Biochemist: What is the target, and where are we starting?

Structural biologist: It is a DUF4240 domain-containing protein from Neisseriaceae, possibly just one domain of it. The binder is a nanobody, numbered sequentially along its chain.

Biochemist: The target sequence: MKWAIYKENSRDLGFALACLDYQAITIEELKKWLDIVLMDTPTEELPNYFFNLVDADQDHFANDIGYTPGSNLSRYEKYALEGIAYIRKVRPLIDMVVKEETALKALQNNPQILERFKKFFPFVEI

The starting nanobody: DVQLQASGGGSVQAGGSLRLSCVASQNISVFLILGWYRQVPGSQRERVALIIKSRINYAGSVEGRFTISRDNAKNSIYLQMNNLKPEDSAVYYCRANYGNDYWGQGTQVTVSS

This is the structural model for those sequences.
């Protein structure tokens, strides 16, 4: 099984949603990732909440899953996601948790975040 | 770009049946998501039936009465609607997704009591 998208292990779903929450990706890019997950996941192994996720907009994700997926990201790894947002300039960058310098330093100090981001979103140029 | 053309709507008395059709301009075998949705004025569009790969899911309000199907040779998606109720009255939209979402123009279903 390639993606951690299950109730007992949701780390990949949690990472993808954190990328959206910290503005590193758009809702359209999240939906492209969901298509990759659908292609990679055997049909009988798809969680039932995927029927809800394919209809989601940004306001419905938490309700559609039924609980918060765990990302296991540290505070500084979340700042690194904002670093990606500052580099990509996803509009609008409103209510950022940290200033650009702090976010970019966190990204520099957590190179595993950028590597994981590129694996999840190979269709994004960064 | 994919075009979806929905048809088969109409007026029917409660307890009646209708069959909706949706013809795609491209081969539907590549789509990961196929579905039917419905909307009444002033409300959000709601899911009626979905096919994700080979799995099918129905809204609880239509389960047992509606059947979604596909015919890859005809590039078509169908919704067989049996035992129709007045609350099923809506504009019905077909959906197909492969990287992008594509929507049909809608077909009106009106169920009289």
């Amino acid at each position: 099984m390639k993606w951690a998208i299950y109730k007992e292990n949701s780390r990949d779903l949690g990472f993808a949603l954190a990328c959206l929450d910290y503005q590193a990706i758009t809702i359209e890019e999240l939906k492209k990732w969901l298509d990759i997950v659908l292609m990679d996941t055997p049909t009988e192994e798809l969680p039932n909440y995927f029927f809800n996720l394919v209809d989601a907009d940004q306001d419905h994700f938490a309700n559609d899953i039924g609980y918060t997926p765990g990302s296991n990201l540290s505070r500084y790894e979340k700042y690194a996601l904002e670093g990606i947002a500052y580099i990509r300039k996803v509009r609008p960058l409103i209510d950022m948790v940290v200033k650009e310098e702090t976010a970019l330093k966190a990204l520099q100090n957590n190179p595993q975040i950028l590597e994981r981001f590129k694996k999840f979103f190979p269709f994004v140029e960064i | 770009d994919v075009q979806l053309q929905a048809s088969g709507g109409g007026s029917v008395q409660a307890g009646g049946s209708l069959r909706l059709s949706c013809v795609a301009s491209q081969n539907i075998s590549v789509f990961l998501i196929l579905g039917w949705y419905r909307q009444v004025p002033g409300s959000q569009r709601e899911r009626v039936a979905l096919i994700i790969k080979s799995r099918i899911n129905y809204a609880g309000s239509v389960e047992g009465r509606f059947t979604i199907s596909r015919d890859n040779a005809k590039n078509s998606i169908y919704l067989q609607m049996n035992n129709l109720k007045p609350e099923d009255s809506a504009v019905y939209y077909c959906r197909a997704n492969y990287g992008n979402d594509y929507w049909g123009q809608g077909t009106q279903v009106t169920v009289s009591s």

What is the site like?

Structural biologist: It is mostly helical. The target's Leu38, Met39, Phe51 and Val54 form a hydrophobic patch, flanked by Asp35, Asp55 and a loop around Thr41. All structures and changes in binding here are computed, not measured.

Biochemist: Do the binder substitutions Leu50 to Asp and Arg95 to Phe together weaken or strengthen predicted binding?

Structural biologist: They weaken it greatly, and the mutant cannot be placed reliably. In the starting design, our incumbent, Leu50 rests on the target's Phe51, while Arg95 forms a salt bridge with Asp55 and hydrogen-bonds to the Val54 backbone. Either substitution could be responsible.

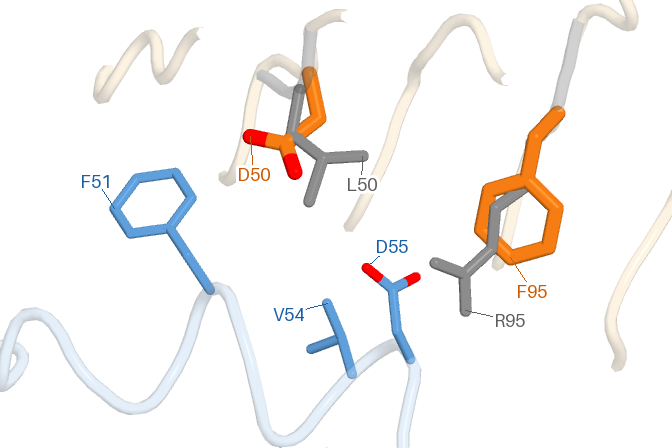
Leu50 to Asp and Arg95 to Phe, overlaid on the earlier pose near Phe51, Val54 and Asp55, with old side chains gray, new ones orange and target residues blue. Only one of the repeated predictions is pictured each time, with dashes for its possible hydrogen bonds; the text goes by what most predictions agree on, which may be fewer bonds.

Biochemist: Would Lys53 to Asn be a predicted step backward?

Structural biologist: Yes, a large one, with no dependable pose. In CDR2, Lys53 lies against the target's Leu38 and hydrogen-bonds to the backbone of Leu38 and Thr41. Asparagine is probably too short to do both.

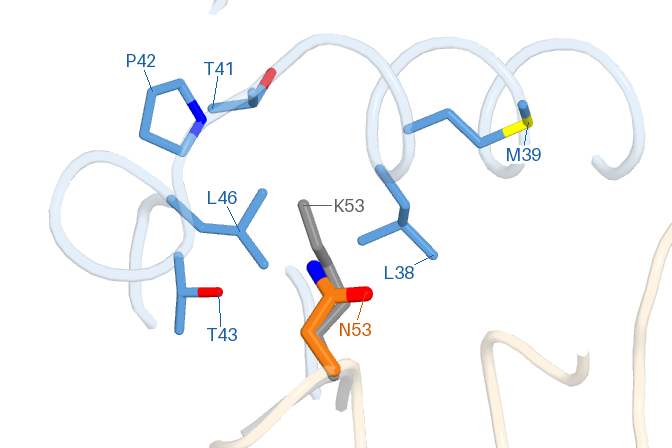
Lys53 to Asn, with target Leu38, Thr41 and their neighbors.

Biochemist: Does Ile52 to Leu leave modelled binding intact?

Structural biologist: Yes, essentially untouched, so the incumbent stays. This CDR2 residue keeps the target's Leu38 and Phe51 and trades Val54 for Phe50, while the binder's Arg55 loses its packing against Leu46. It looks like an even exchange.

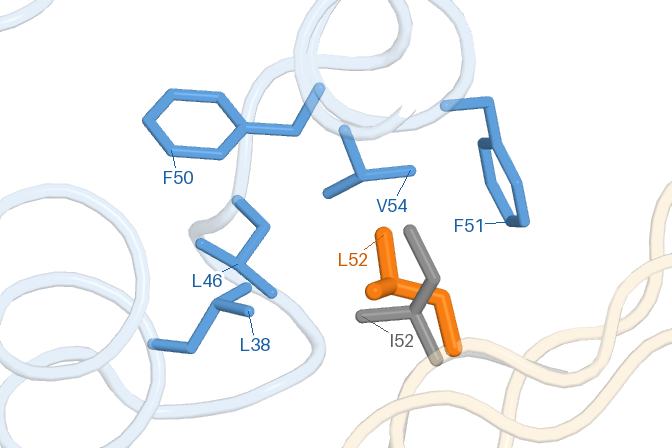
Ile52 to Leu among target Leu38, Phe50, Phe51 and Val54.

Biochemist: Does Arg55 to Ser give better predicted affinity than the incumbent has?

Structural biologist: No, far poorer, and its placement is uncertain. From CDR2, Arg55 hydrogen-bonds to the target's Asn48 and the backbone of Thr43 and Leu46, and leans on Thr43, Leu46 and Phe51. Serine presumably cannot span that network.

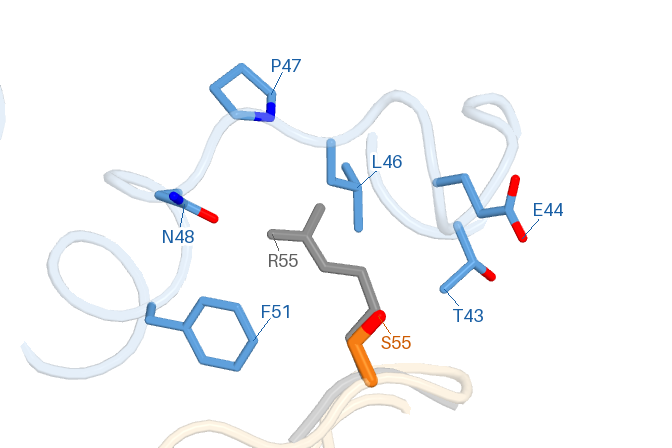
Arg55 to Ser, overlaid on the earlier pose near target Thr43, Leu46, Asn48 and Phe51.

Biochemist: Is computed binding preserved with Lys53 to Asp plus Gly99 to His?

Structural biologist: No, it is sharply reduced, with no trustworthy pose. Aspartate cannot donate lysine's hydrogen bonds, and histidine adds bulk where the CDR3 backbone bonds to the target's Asp35. Their effects can't be separated.

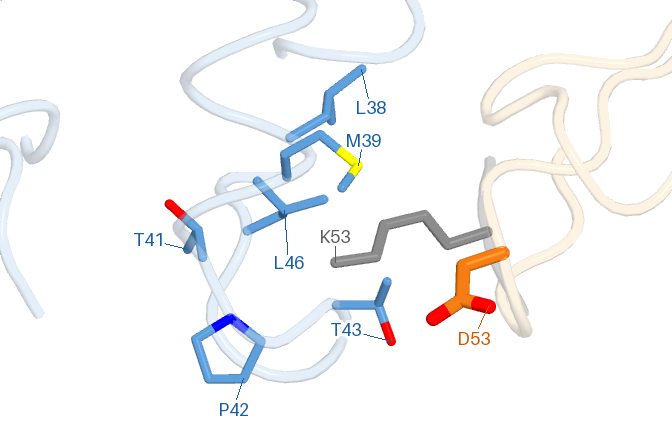
Lys53 to Asp, with target Leu38, Thr41 and their neighbors.

Biochemist: Is predicted binding gained or reduced with Ser54 to Asp?

Structural biologist: Neither; it's about unchanged. This CDR2 serine only grazes the target's Thr43. Aspartate sits more firmly against it, apparently to little benefit.

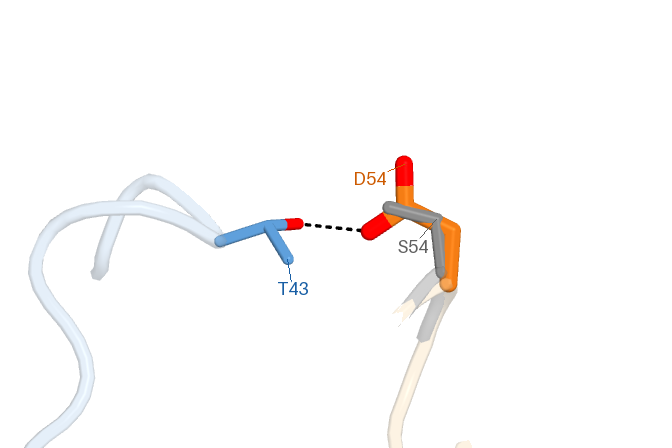
Ser54 to Asp beside target Thr43.

Biochemist: Does Gly99 to Ala weaken or strengthen modelled binding?

Structural biologist: Neither; it's steady. The hydrogen bond to the target's Asp35 comes from the backbone and survives, so there seems to be room for a methyl group.

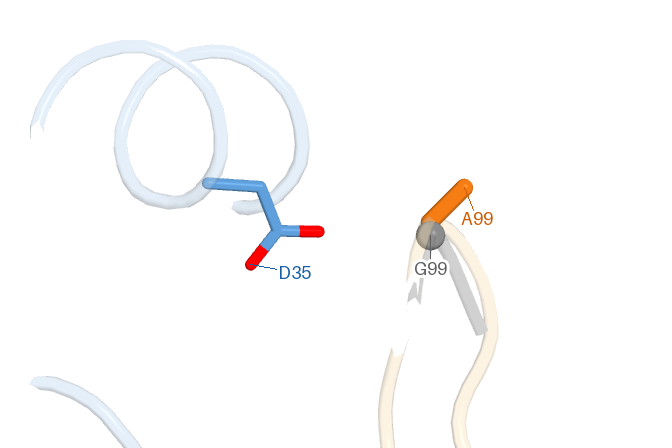
Gly99 to Ala beside target Asp35.

Biochemist: Would Ile33 to Met with Gly99 to Pro be a predicted step backward?

Structural biologist: Yes, binding worsens greatly, and no convincing pose emerges. In CDR1, Ile33 nestles against the target's Leu38 and Val54. Methionine may fit worse there, or proline, lacking a backbone NH, may break the bond to Asp35.

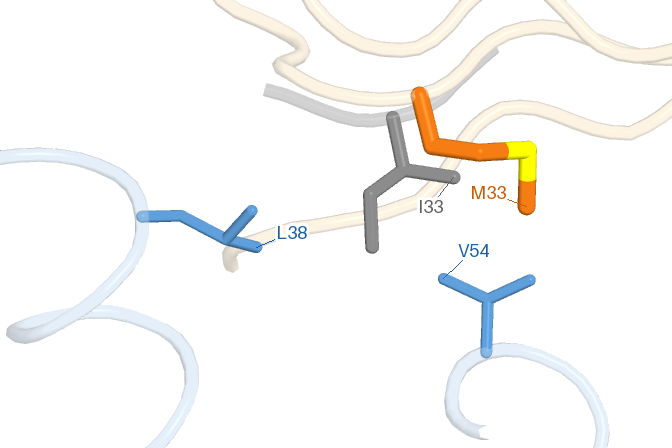
Ile33 to Met beside target Leu38 and Val54.

Biochemist: Does Ser54 to Glu leave computed binding intact?

Structural biologist: Yes, much as it was. Glutamate turns a glancing contact with the target's Thr43 into a hydrogen bond, but at the edge of the site it may simply replace one to water.

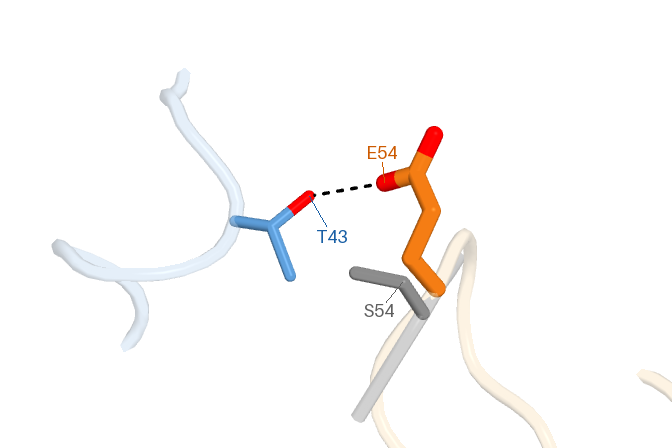
Ser54 to Glu beside target Thr43.

Biochemist: Does Arg95 to Lys give better predicted affinity than the incumbent has?

Structural biologist: No, about equal. Lysine keeps CDR3's salt bridge to the target's Asp55 but drops the hydrogen bond to Val54. The binder's Leu50 picks up Val54, and its Arg47 lets go of Asn52. The charge seems to be what counts.

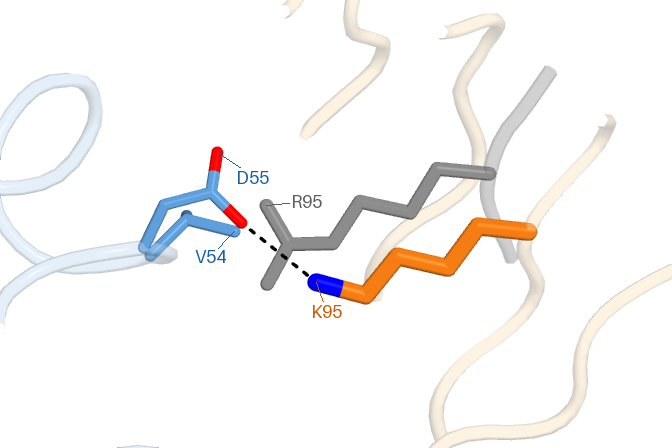
Arg95 to Lys near target Val54 and Asp55.

Biochemist: Is modelled binding preserved in the Arg55 to Asn mutant?

Structural biologist: No, it falls steeply, leaving the pose in doubt. Asparagine can donate hydrogen bonds, but probably lacks arginine's reach to the target's Thr43, Leu46 and Asn48.

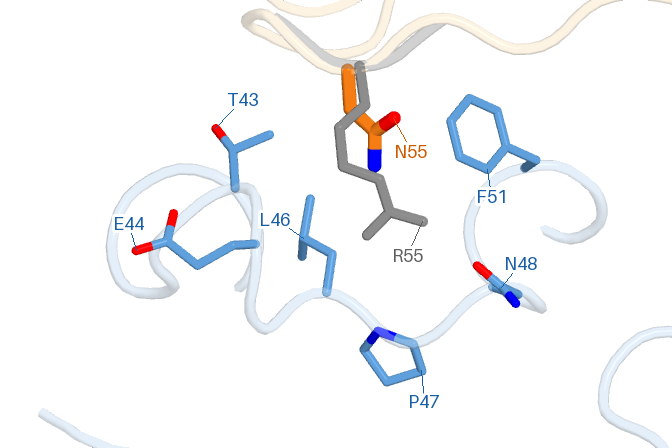
Arg55 to Asn near target Thr43, Leu46, Asn48 and Phe51.

Biochemist: Is predicted binding gained or reduced with Asn97 to Phe plus Tyr98 to Arg?

Structural biologist: Gained, and this mutant becomes the incumbent. Both old CDR3 residues only brush the target's Asp35. Now Phe97 lies against Lys31 and Asp35, while Arg98 forms a salt bridge with Asp35 and rests on Met39. The binder's Asp101 also pairs with Lys31, although Ile52 slips off Leu38. Added packing and complementary charges plausibly explain the gain, but the credit belongs to the pair.

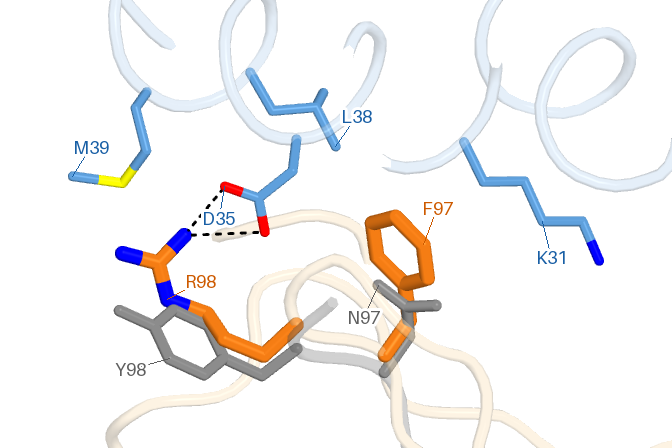
Asn97 to Phe and Tyr98 to Arg, with target Lys31, Asp35, Leu38 and Met39.

Biochemist: On that background, does Arg55 to Tyr weaken or strengthen computed binding?

Structural biologist: It weakens it severely, and the mutant finds no reliable position. Tyrosine is large, but one hydroxyl on a rigid ring is unlikely to reproduce arginine's bonds to the target's Thr43, Leu46 and Asn48.

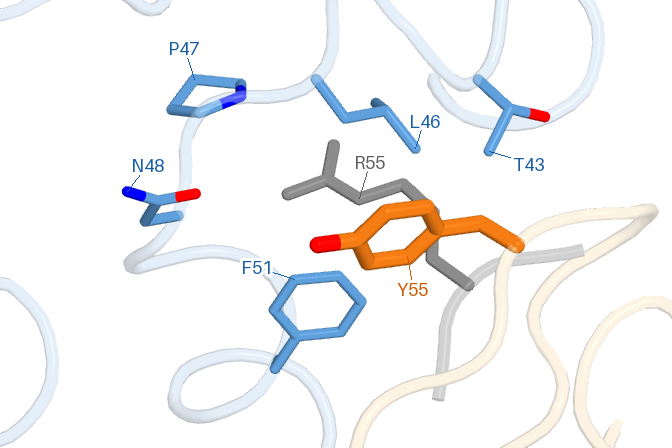
Arg55 to Tyr near target Thr43, Leu46, Asn48 and Phe51.

Biochemist: Would Arg55 to Phe with Ile56 to Asn be a predicted step backward?

Structural biologist: Yes, a long one, again without a credible pose. Ile56 only skims the target's Phi51 ring, so losing arginine's hydrogen bonds is the likelier cause, though this mutant cannot settle that.

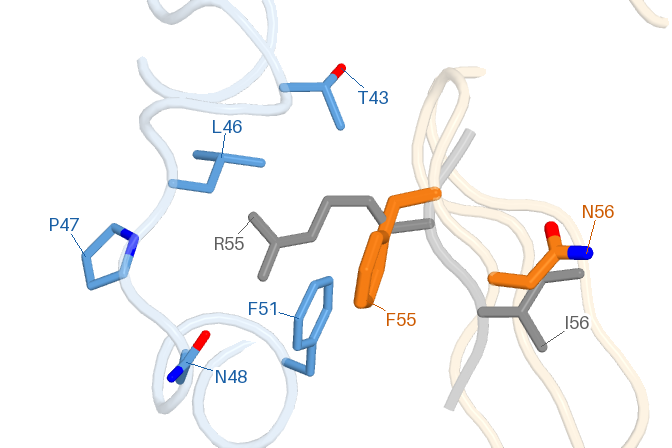
Arg55 to Phe and Ile56 to Asn near target Thr43, Leu46, Asn48 and Phe51.

Biochemist: Does Arg95 to Leu leave modelled binding intact?

Structural biologist: No, it impairs it badly, and the placement is unreliable. In the incumbent, Arg95 is close to the target's similarly charged Lys31, but its salt bridge to Asp55 apparently outweighs any repulsion. Lysine keeps that bridge; leucine cannot.

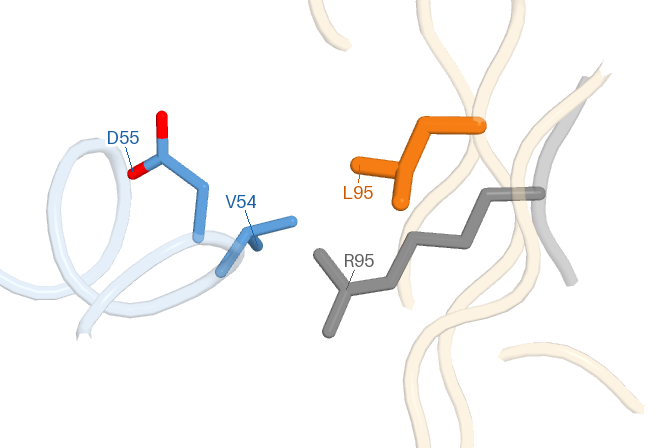
Arg95 to Leu near target Val54 and Asp55.

Biochemist: Do Ile56 to Leu and Asn57 to Trp give better predicted affinity than the incumbent has?

Structural biologist: No, poorer. Asn57 rests on the target's Phe51 and Ile56 grazes it, but neither replacement holds a lasting contact. The binder's Leu50 also loses Phe51, Leu32 loses Asp35, and Ile52 trades Val54 for Thr43, while Phe97 gains Val54. The pair seems to unsettle the packing around Phe51.

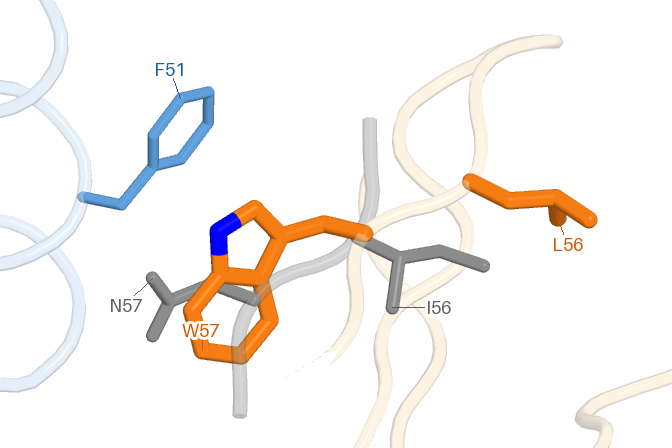
Ile56 to Leu and Asn57 to Trp near target Phe51.

Biochemist: Is computed binding preserved with Arg55 to Phe alone?

Structural biologist: No, it is greatly reduced. The ring does settle against the target's Thr43, Glu44 and Phe51, but arginine's hydrogen bonds are gone. Packing alone appears insufficient here.

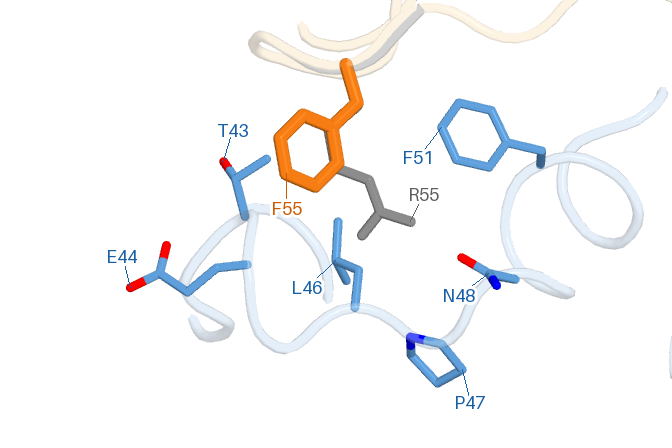
Arg55 to Phe near target Thr43, Glu44, Asn48 and Phe51.

Biochemist: Is predicted binding gained or reduced with Ile52 to Leu, now alongside Phe97 and Arg98?

Structural biologist: Gained, and we have a new incumbent. Here Ile52 touches the target's Phe51 and Val54, whereas leucine reaches Leu38, Phe50 and Phe51. The binder's Lys53 gains packing against Leu38 as Ile33 loses it. In the starting design isoleucine already reaches Leu38, which may be why the same substitution is neutral there.

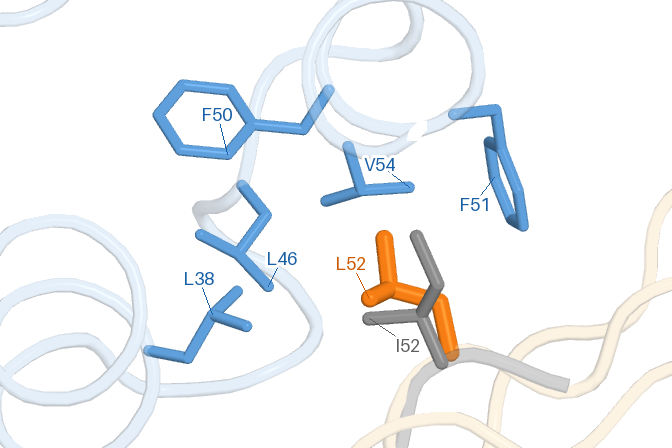
Ile52 to Leu among target Leu38, Phe50, Phe51 and Val54.

Biochemist: Which design is best overall?

Structural biologist: That one, carrying Ile52 to Leu, Asn97 to Phe and Tyr98 to Arg. It is predicted to bind far better than the starting design, with a confidently modelled interface.

Its sequence: DVQLQASGGGSVQAGGSLRLSCVASQNISVFLILGWYRQVPGSQRERVALILKSRINYAGSVEGRFTISRDNAKNSIYLQMNNLKPEDSAVYYCRAFRGNDYWGQGTQVTVSS

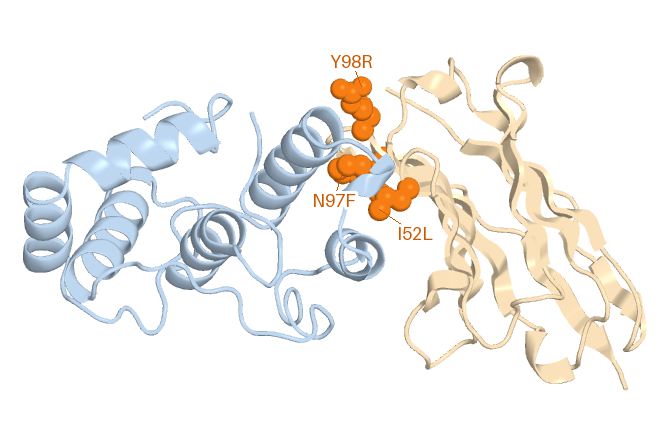
The final complex, with the target pale blue, the binder pale orange and the substituted side chains as orange spheres.

Biochemist: So what does this target want from a binder?

Structural biologist: The predictions favor a hydrophobic center ringed by long, positively charged side chains. The binder's Leu32, Ile33, Leu50 and Leu52 cover the patch around the target's Leu38, Phe51 and Val54. Binder Lys53 and Arg55 hydrogen-bond to the backbone between Leu38 and Leu46. The target's Asp55 calls for arginine or lysine at binder position 95, and is also held by the framework's Tyr37 and Arg47. Phe97 and Arg98 are favored together, facing the target's Lys31 and Asp35.

Binder position 54 tolerates acidic residues and 99 tolerates alanine, without gain. The predictions argue against shortening Lys53, putting short or aromatic residues in place of Arg55, removing the charge at 95, or combining Leu56 with Trp57.